Working through a two-helix minibinder against a DUF309 domain-containing protein, one mutant at a time

Target, a bacterial DUF309 domain-containing protein: MTKNKTEEDYLLDGIDLFNSRKFYAAHDSWEYLWTEYPLKDSLFIQGLIQLSVAYFHITNLNLTGSKNLFNKSLPKLKKFPSSHRNINVEEIIILAEKSLNKVIDIDKVNQFDWSLVPQIKLKK
Starting binder, 66 residues: NKEERKRIHKEILRILRILLDYIERVSEKIAAAGGEGGVSEEEIELKKRTRKVFNALFEVVIKLFL

DUF309 marks a domain family of unknown function. Both the structures and the outcomes below are computed: binding was judged from modelled complexes and never measured, so whether any of these designs really binds is unknown.

The site on the target is mostly helical. It offers acidic side chains (D28, E31, E36), aromatic ones (Y24, W34, F56), a greasy patch (I49, V53, L69) and a short loop stretch (L61, N62) beside N60. The starting binder lays two helices over it. On the binder's helix 1, K6, H9, K10 and R17 reach toward T35, E31, E36 and D28, while L13 rests on E31 and L20 on Y24. On its helix 2, F54 and F58 sit among Y24, H27, V53 and F56, N55 hydrogen-bonds to N60, and I62 touches V53 and L69. The binder's last residue, L66, lies against W34 and I49, and its backbone hydrogen-bonds to Q46 and Q50. Each mutant below was compared with the working design, meaning the best version so far.

The first mutant carried two replacements, H9→Y on helix 1 and N55→Y on helix 2. It ranked lower than the starting binder, which stayed the working design. H9 had hydrogen-bonded to the target's E31 and N55 to its N60. The model of the mutant was too uncertain to say what either tyrosine did. Two bulky aromatic rings in place of smaller polar side chains may have been hard to fit, but the pair can't be split.

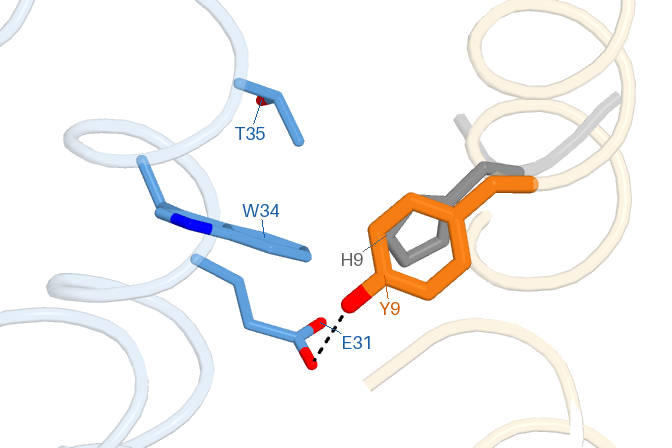
H9→Y near the target's E31, W34 and T35, with the old side chain in gray, the new one in orange and the target's residues in blue. Throughout, dashed lines are the polar contacts of just the one model drawn; the description keeps to bonds found in a majority of the models.

Next came N55→Q alone. Predicted binding was stronger, and Q55 entered the working design. Glutamine has the same amide group as asparagine on a longer side chain. The contacts don't explain the gain: N55 had a hydrogen bond to the target's N60, whereas Q55 was modelled only grazing that residue.

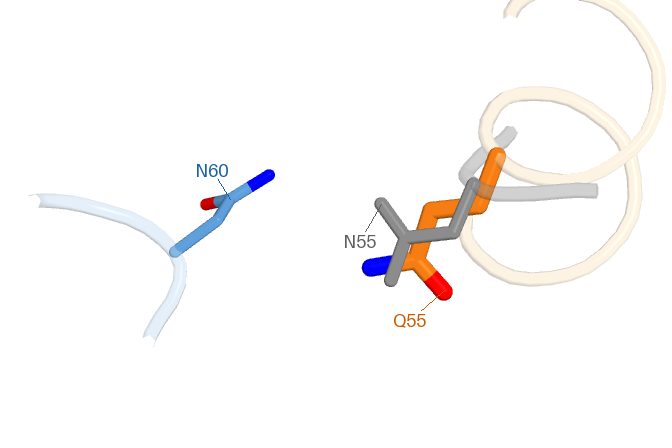
N55→Q beside the target's N60.

The next mutant paired K6→R, near the start of helix 1, with L66→I at the binder's C-terminal end. It outperformed the working design in silico, and both replacements were kept. R6 held the hydrogen bond to the backbone of the target's T35 that K6 had made. I66 kept its backbone hydrogen bonds to Q46 and Q50 and its contact with I49, and added one with W34. Both replacements conserve character, positive for positive and greasy for greasy, which probably let the interface stay intact. Which one helped more is unknown.

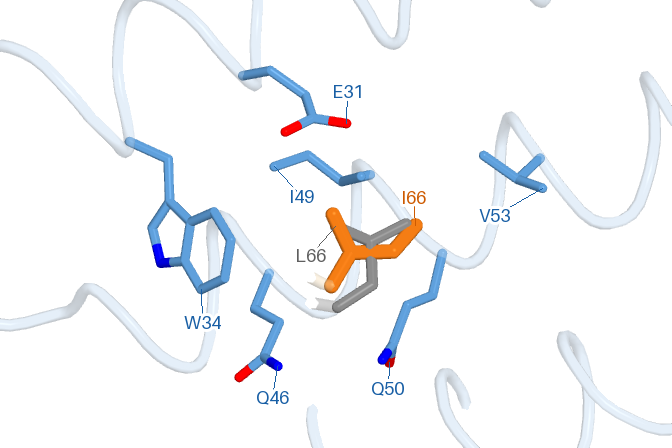
L66→I among the target's E31, W34, Q46, I49, Q50 and V53.

L13→R was then tried by itself, in the middle of helix 1. The mutant ranked lower, and the working design kept its leucine. L13 had only rested against the target's E31. R13 was modelled with salt bridges to D28 and E31 and a hydrogen bond to the backbone of D28, which looks like an improvement on paper. Nearby, though, H9 lost its contact with W34, and K10 its packing against E36. Those losses may have offset the new charge pairing, but the contacts don't settle it.

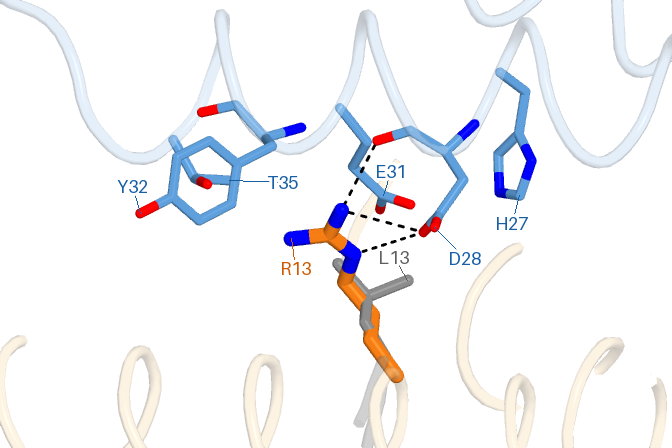
L13→R near the target's H27, D28, E31, Y32 and T35.

Q55→N put the starting residue back at position 55, with R6 and I66 in place. It was predicted to weaken binding by a wide margin, so Q55 stayed. Q55 had been hydrogen-bonded to the target's N60 in this version; with N55, the pose was too unsure to read. Asparagine's shorter reach is a plausible reason, since the chemical group is the same.

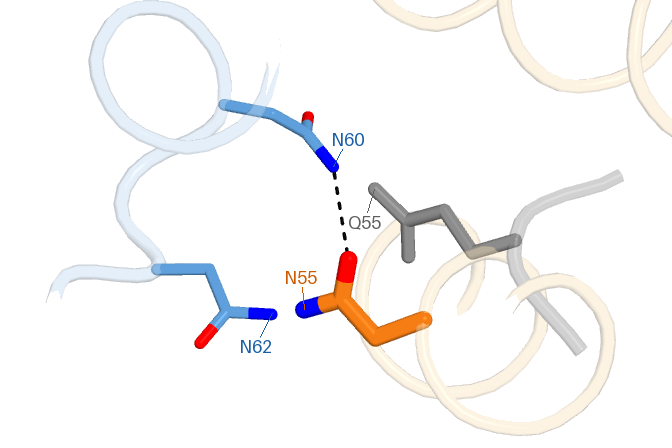
Q55→N near the target's N60 and N62.

E28→A changed a residue toward the end of helix 1. This mutant ranked higher, and A28 joined the working design. Neither the glutamate nor the alanine had a steady contact with the target, so the interface offers no explanation. The replacement removes a negative charge from the binder, but whether that is what mattered can't be told from the contacts.

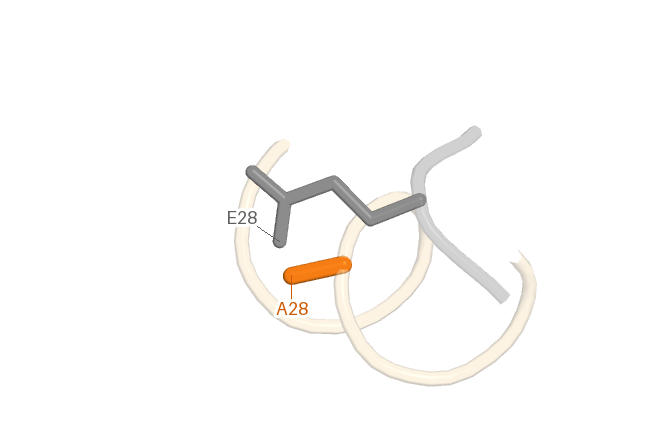
E28→A on the binder, where no target residue is close enough to be drawn.

A double mutant followed, R17→Q on helix 1 with Q55→N on helix 2. It fell far below the working design and was dropped. R17 had formed a salt bridge with the target's D28, while Q17 merely brushed Y24. N55, for its part, was modelled with a hydrogen bond to N60, so that bond was not enough to rescue the mutant. Glutamine is neutral and cannot replace arginine's charge opposite an aspartate, which may account for part of the drop. Q55→N had also done badly alone, in the version before A28.

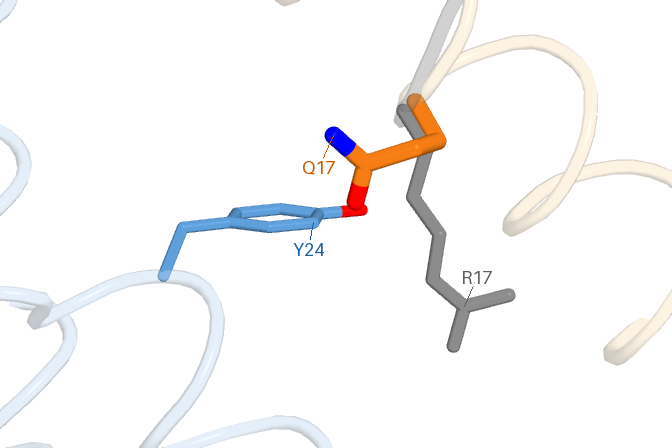
R17→Q near the target's Y24, with the old binder laid onto the new pose.

L16→F and F54→Y came together, one on each helix. The mutant ranked far lower, and the working design was unchanged. L16 had only just reached the target's Y24, and F54 had packed against the same residue. No trustworthy pose came out for the new pair. Phenylalanine is bulkier than leucine, and tyrosine brings a polar hydroxyl to a greasy contact; either could have hurt.

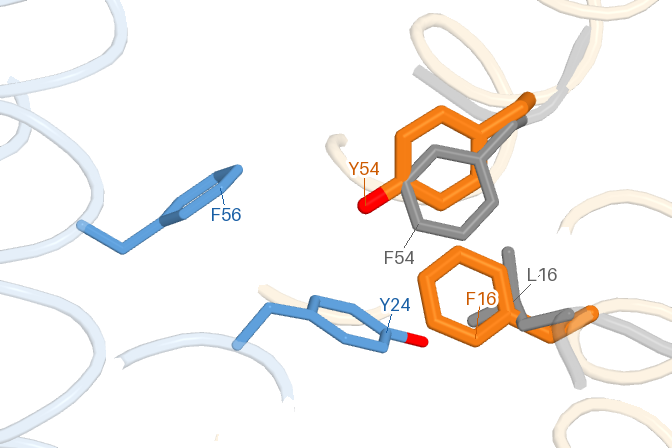
F54→Y and L16→F near the target's Y24 and F56, with the variant laid onto the earlier design's pose.

Another double mutant combined R17→Q with I66→L. Predicted binding was much weaker, and neither replacement was kept. R17 had its salt bridge to the target's D28, and I66 sat on I49 and V53 with backbone hydrogen bonds to Q46 and Q50. The mutant's contacts could not be read with confidence. Losing a positive charge that faced an aspartate is a reasonable suspect, but I66→L was never tested apart from it.

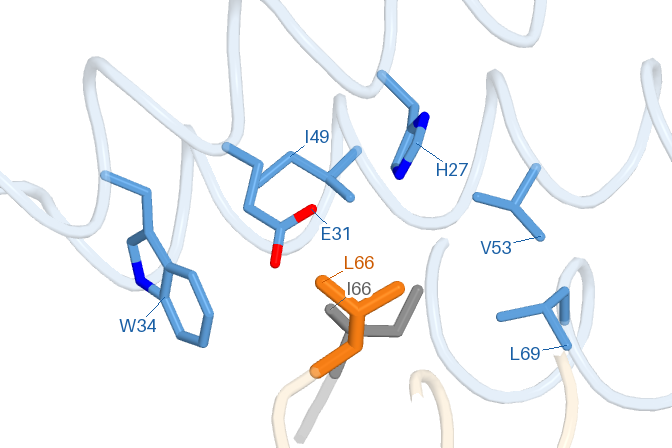
I66→L among the target's H27, E31, W34, I49, V53 and L69.

L20→S on helix 1 was combined with E59→S on helix 2. The mutant ranked level with the working design, which was left as it was. L20 had packed on the target's Y24, and the small, polar S20 hardly reached it. E59 had skimmed H57, and S59 had no steady contact. Perhaps the leucine's greasy contact counted for little in this version, or perhaps one replacement made up for the other.

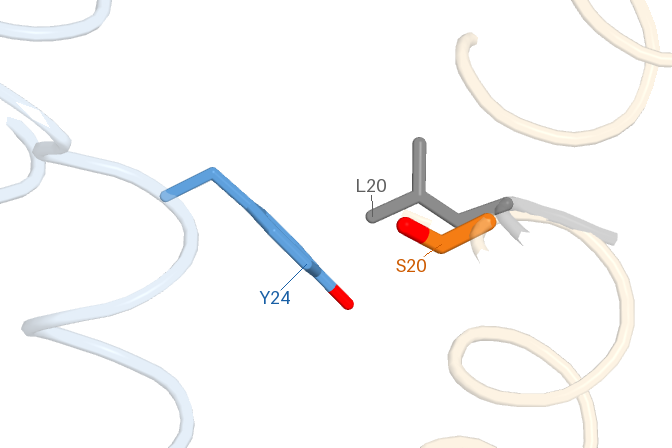
L20→S near the target's Y24.

R17→M and I66→E were made together. This mutant underperformed badly in silico, and R17 and I66 both stayed. The salt bridge to the target's D28 and the greasy contacts with I49 and V53 were the features at stake, and the new pose was too doubtful to show what replaced them. Methionine has no charge to offer D28, and glutamate puts a negative charge where a greasy side chain had been. Both changes look unfavorable, though their shares can't be separated.

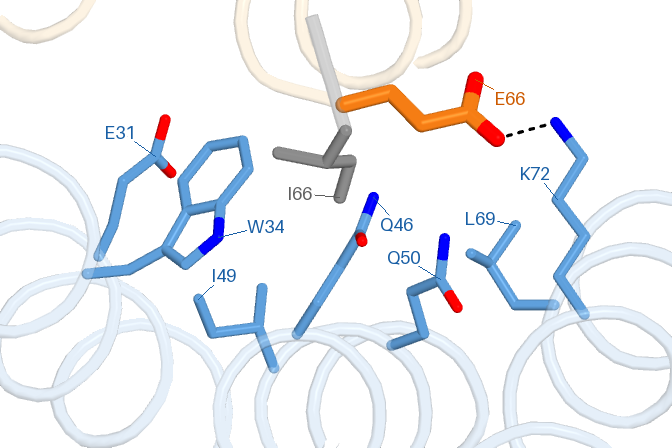
I66→E among the target's E31, W34, Q46, I49, Q50, L69 and K72.

Positions 16 and 54 changed together again, this time as L16→I and F54→L. The result was far worse than the working design, so L16 and F54 remained. Both had met the target's Y24, L16 only lightly. The prediction gave no dependable contacts for the replacements. F54→L keeps a greasy side chain but gives up the aromatic ring, which may matter beside a tyrosine; L16→I could equally be involved.

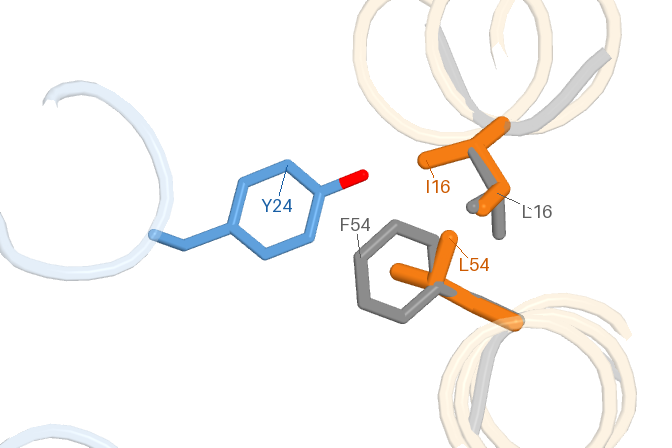
F54→L and L16→I near the target's Y24, with the variant laid onto the earlier design's pose.

F58→M on helix 2 was joined to I66→F at the C-terminal end. Predicted binding dropped sharply, and the working design stood. F58 had touched the target's Y24, H27, V53 and F56, making it one of the best-connected side chains in the binder. The mutant's pose was too uncertain to compare. Methionine is greasy but not aromatic, and phenylalanine is larger than isoleucine, so a poorer fit at either end is possible.

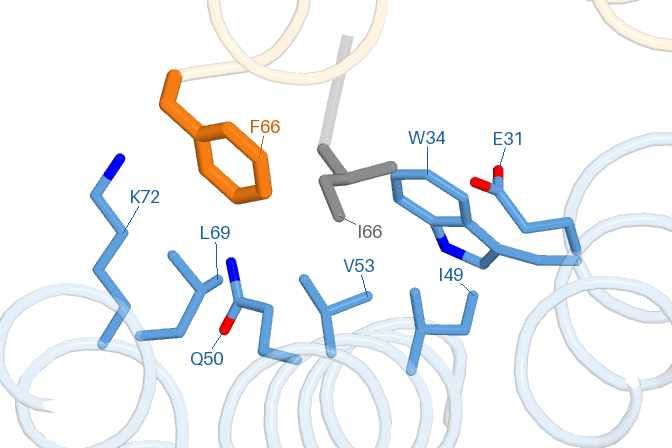
I66→F among the target's E31, W34, I49, Q50, V53, L69 and K72, with the variant laid onto the earlier design's pose.

H9→K and L13→R were then introduced as a pair on helix 1. The mutant ranked far higher, and both entered the working design. H9 had hydrogen-bonded to the target's E31 and touched W34 and T35; K9 formed a salt bridge with E31. L13 had only packed on E31; R13 made salt bridges with D28 and E31 and hydrogen bonds to Y24 and H27. K10 lost its contacts with T35 and E36, while R51 gained a hydrogen bond to N60. More positive charge facing two acidic residues is the likely reason. L13→R alone had ranked lower, but that was before A28, so the difference can't be pinned on K9. H9→K was never tried alone.

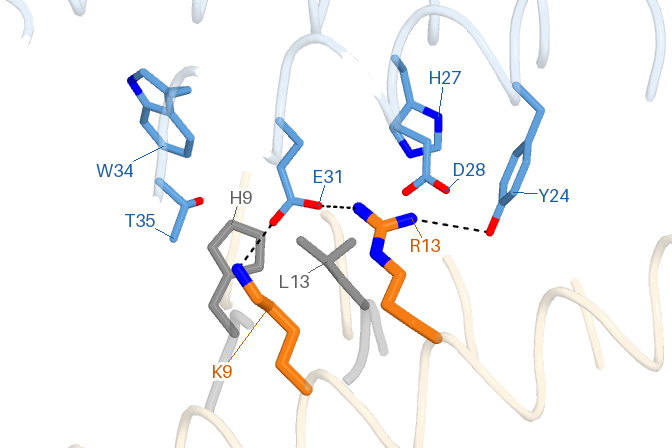
L13→R and H9→K near the target's Y24, H27, D28, E31, W34 and T35.

L46→R and Q55→N, both on helix 2, made up the next mutant. It came out about even, and the working design was not changed. Neither L46 nor R46 had a steady contact with the target. Q55 had hydrogen-bonded to the backbone of N60, and N55 still hydrogen-bonded to N60, which fits a result with little change. Asparagine was thus tolerated here, unlike in the earlier mutants, although an effect of R46 could be masking a cost.

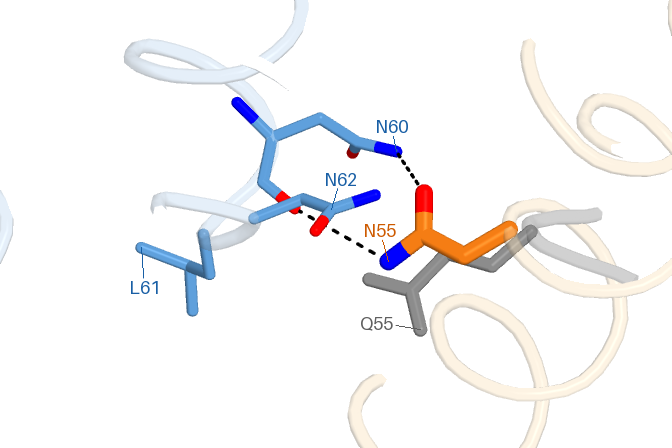
Q55→N near the target's N60, L61 and N62.

L16→I and L20→I were paired on helix 1. The mutant was expected to hurt binding badly and went no further. L16 had lightly touched the target's Y24, and L20 had packed on Y24 and F56. No reliable contacts could be read for the isoleucines. Leucine and isoleucine are equally large and similarly greasy, so the difference in shape is the likelier problem, but which position suffered is unclear.

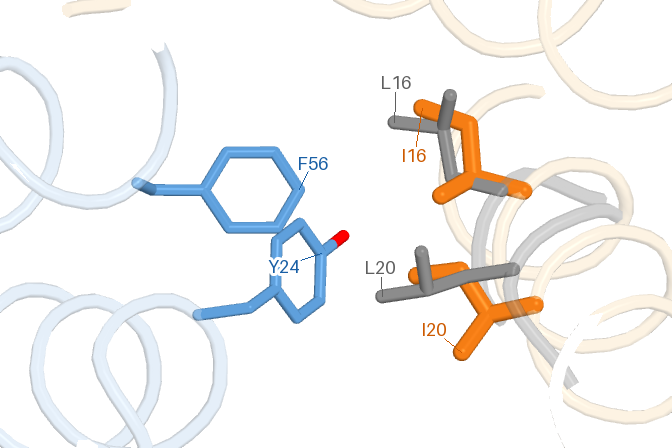
L20→I and L16→I near the target's Y24 and F56.

R6→W was a single replacement near the start of helix 1. It ranked about the same, and R6 was retained. The arginine had formed a salt bridge with the target's E36, while the tryptophan had no steady contact. Losing a charge pair without a visible penalty suggests that this one adds little to the predicted binding.

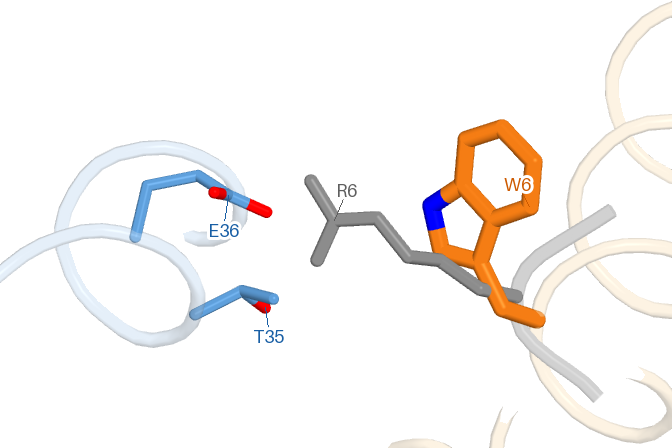
R6→W near the target's T35 and E36.

F54→K, alone on helix 2, was predicted to weaken binding greatly, and F54 stayed. The phenylalanine had packed on the target's Y24, F56 and N60. The lysine's pose could not be trusted. A charged side chain is a poor substitute for a greasy ring between two aromatic residues, which probably explains the fall.

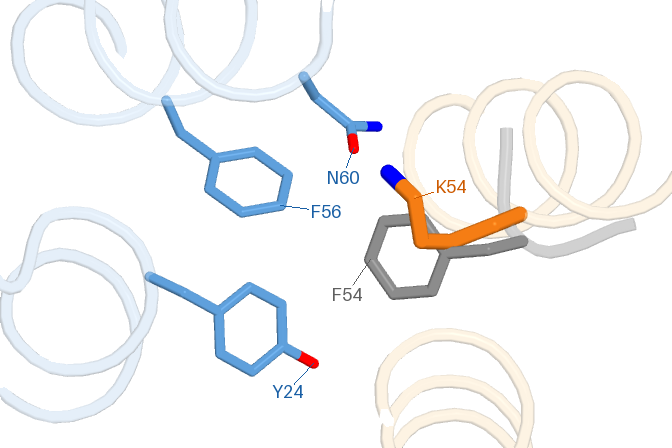
F54→K near the target's Y24, F56 and N60.

R13→W, also a single replacement, ranked far lower, and R13 was kept. The arginine had salt bridges with the target's D28 and E31 and hydrogen bonds to Y24 and H27. What the tryptophan did instead is unclear from the prediction. It is bulky and uncharged, so it cannot pair with those two acids, a likely reason for the loss.

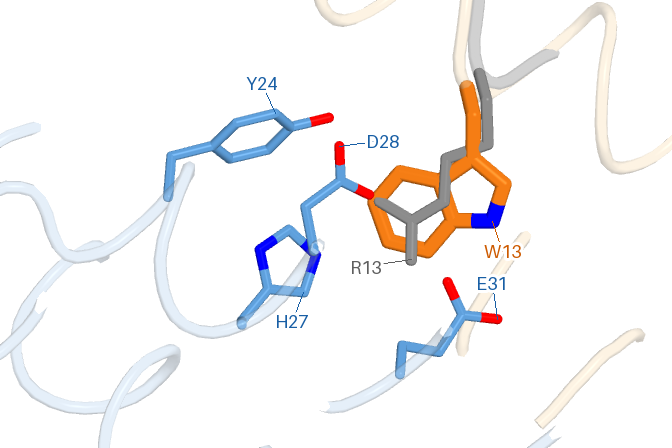
R13→W near the target's Y24, H27, D28 and E31, with the variant laid onto the earlier design's pose.

The overall best was therefore the version with K6→R, H9→K, L13→R, E28→A, N55→Q and L66→I, which ranked far higher than the starting binder: NKEERRRIKKEIRRILRILLDYIERVSAKIAAAGGEGGVSEEEIELKKRTRKVFQALFEVVIKLFI

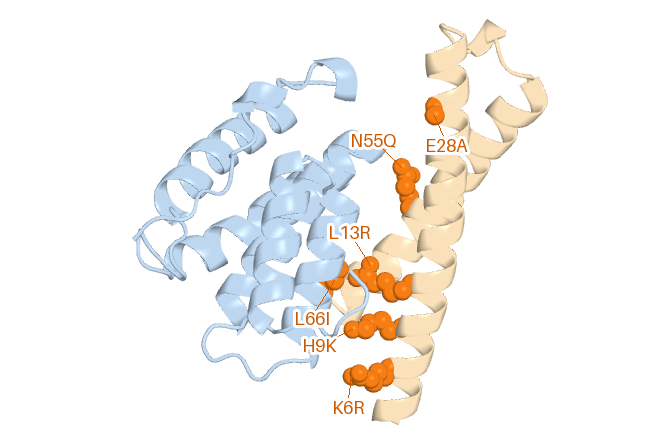
The whole complex, target in pale blue and binder in pale orange, with the side chains that differ from the start as orange spheres.

What does this target want from a binder? The predictions favor positive charge on helix 1, facing the target's D28 and E31. K9 and R13 did this best together; arginine at 13 ranked lower in an earlier version with H9, and tryptophan there was far worse. R17 is best left alone, since glutamine and methionine both came with large losses, though always alongside another replacement. R6 looks optional.

On helix 2, the predictions favor aromatic, greasy side chains against Y24 and F56. F54 has the clearest support, because lysine failed there alone, and tyrosine and leucine failed in pairs. F58 probably belongs with it, on the evidence of one double mutant. L16 and L20 are less certain: isoleucine at both was far worse, yet serine at 20, paired with E59→S, cost nothing visible. At 55, beside N60, an amide suits; glutamine is the safer choice, and asparagine's standing depended on the rest of the design. At 66, beside I49, a medium-sized greasy residue such as isoleucine is favored, while glutamate and phenylalanine appeared only in failing pairs. A28 helped without touching the target, a reminder that contacts don't account for everything.

The things to avoid are neutral side chains in place of the arginines facing D28 and E31, charge in the aromatic cluster, and judging a replacement by its new contacts alone.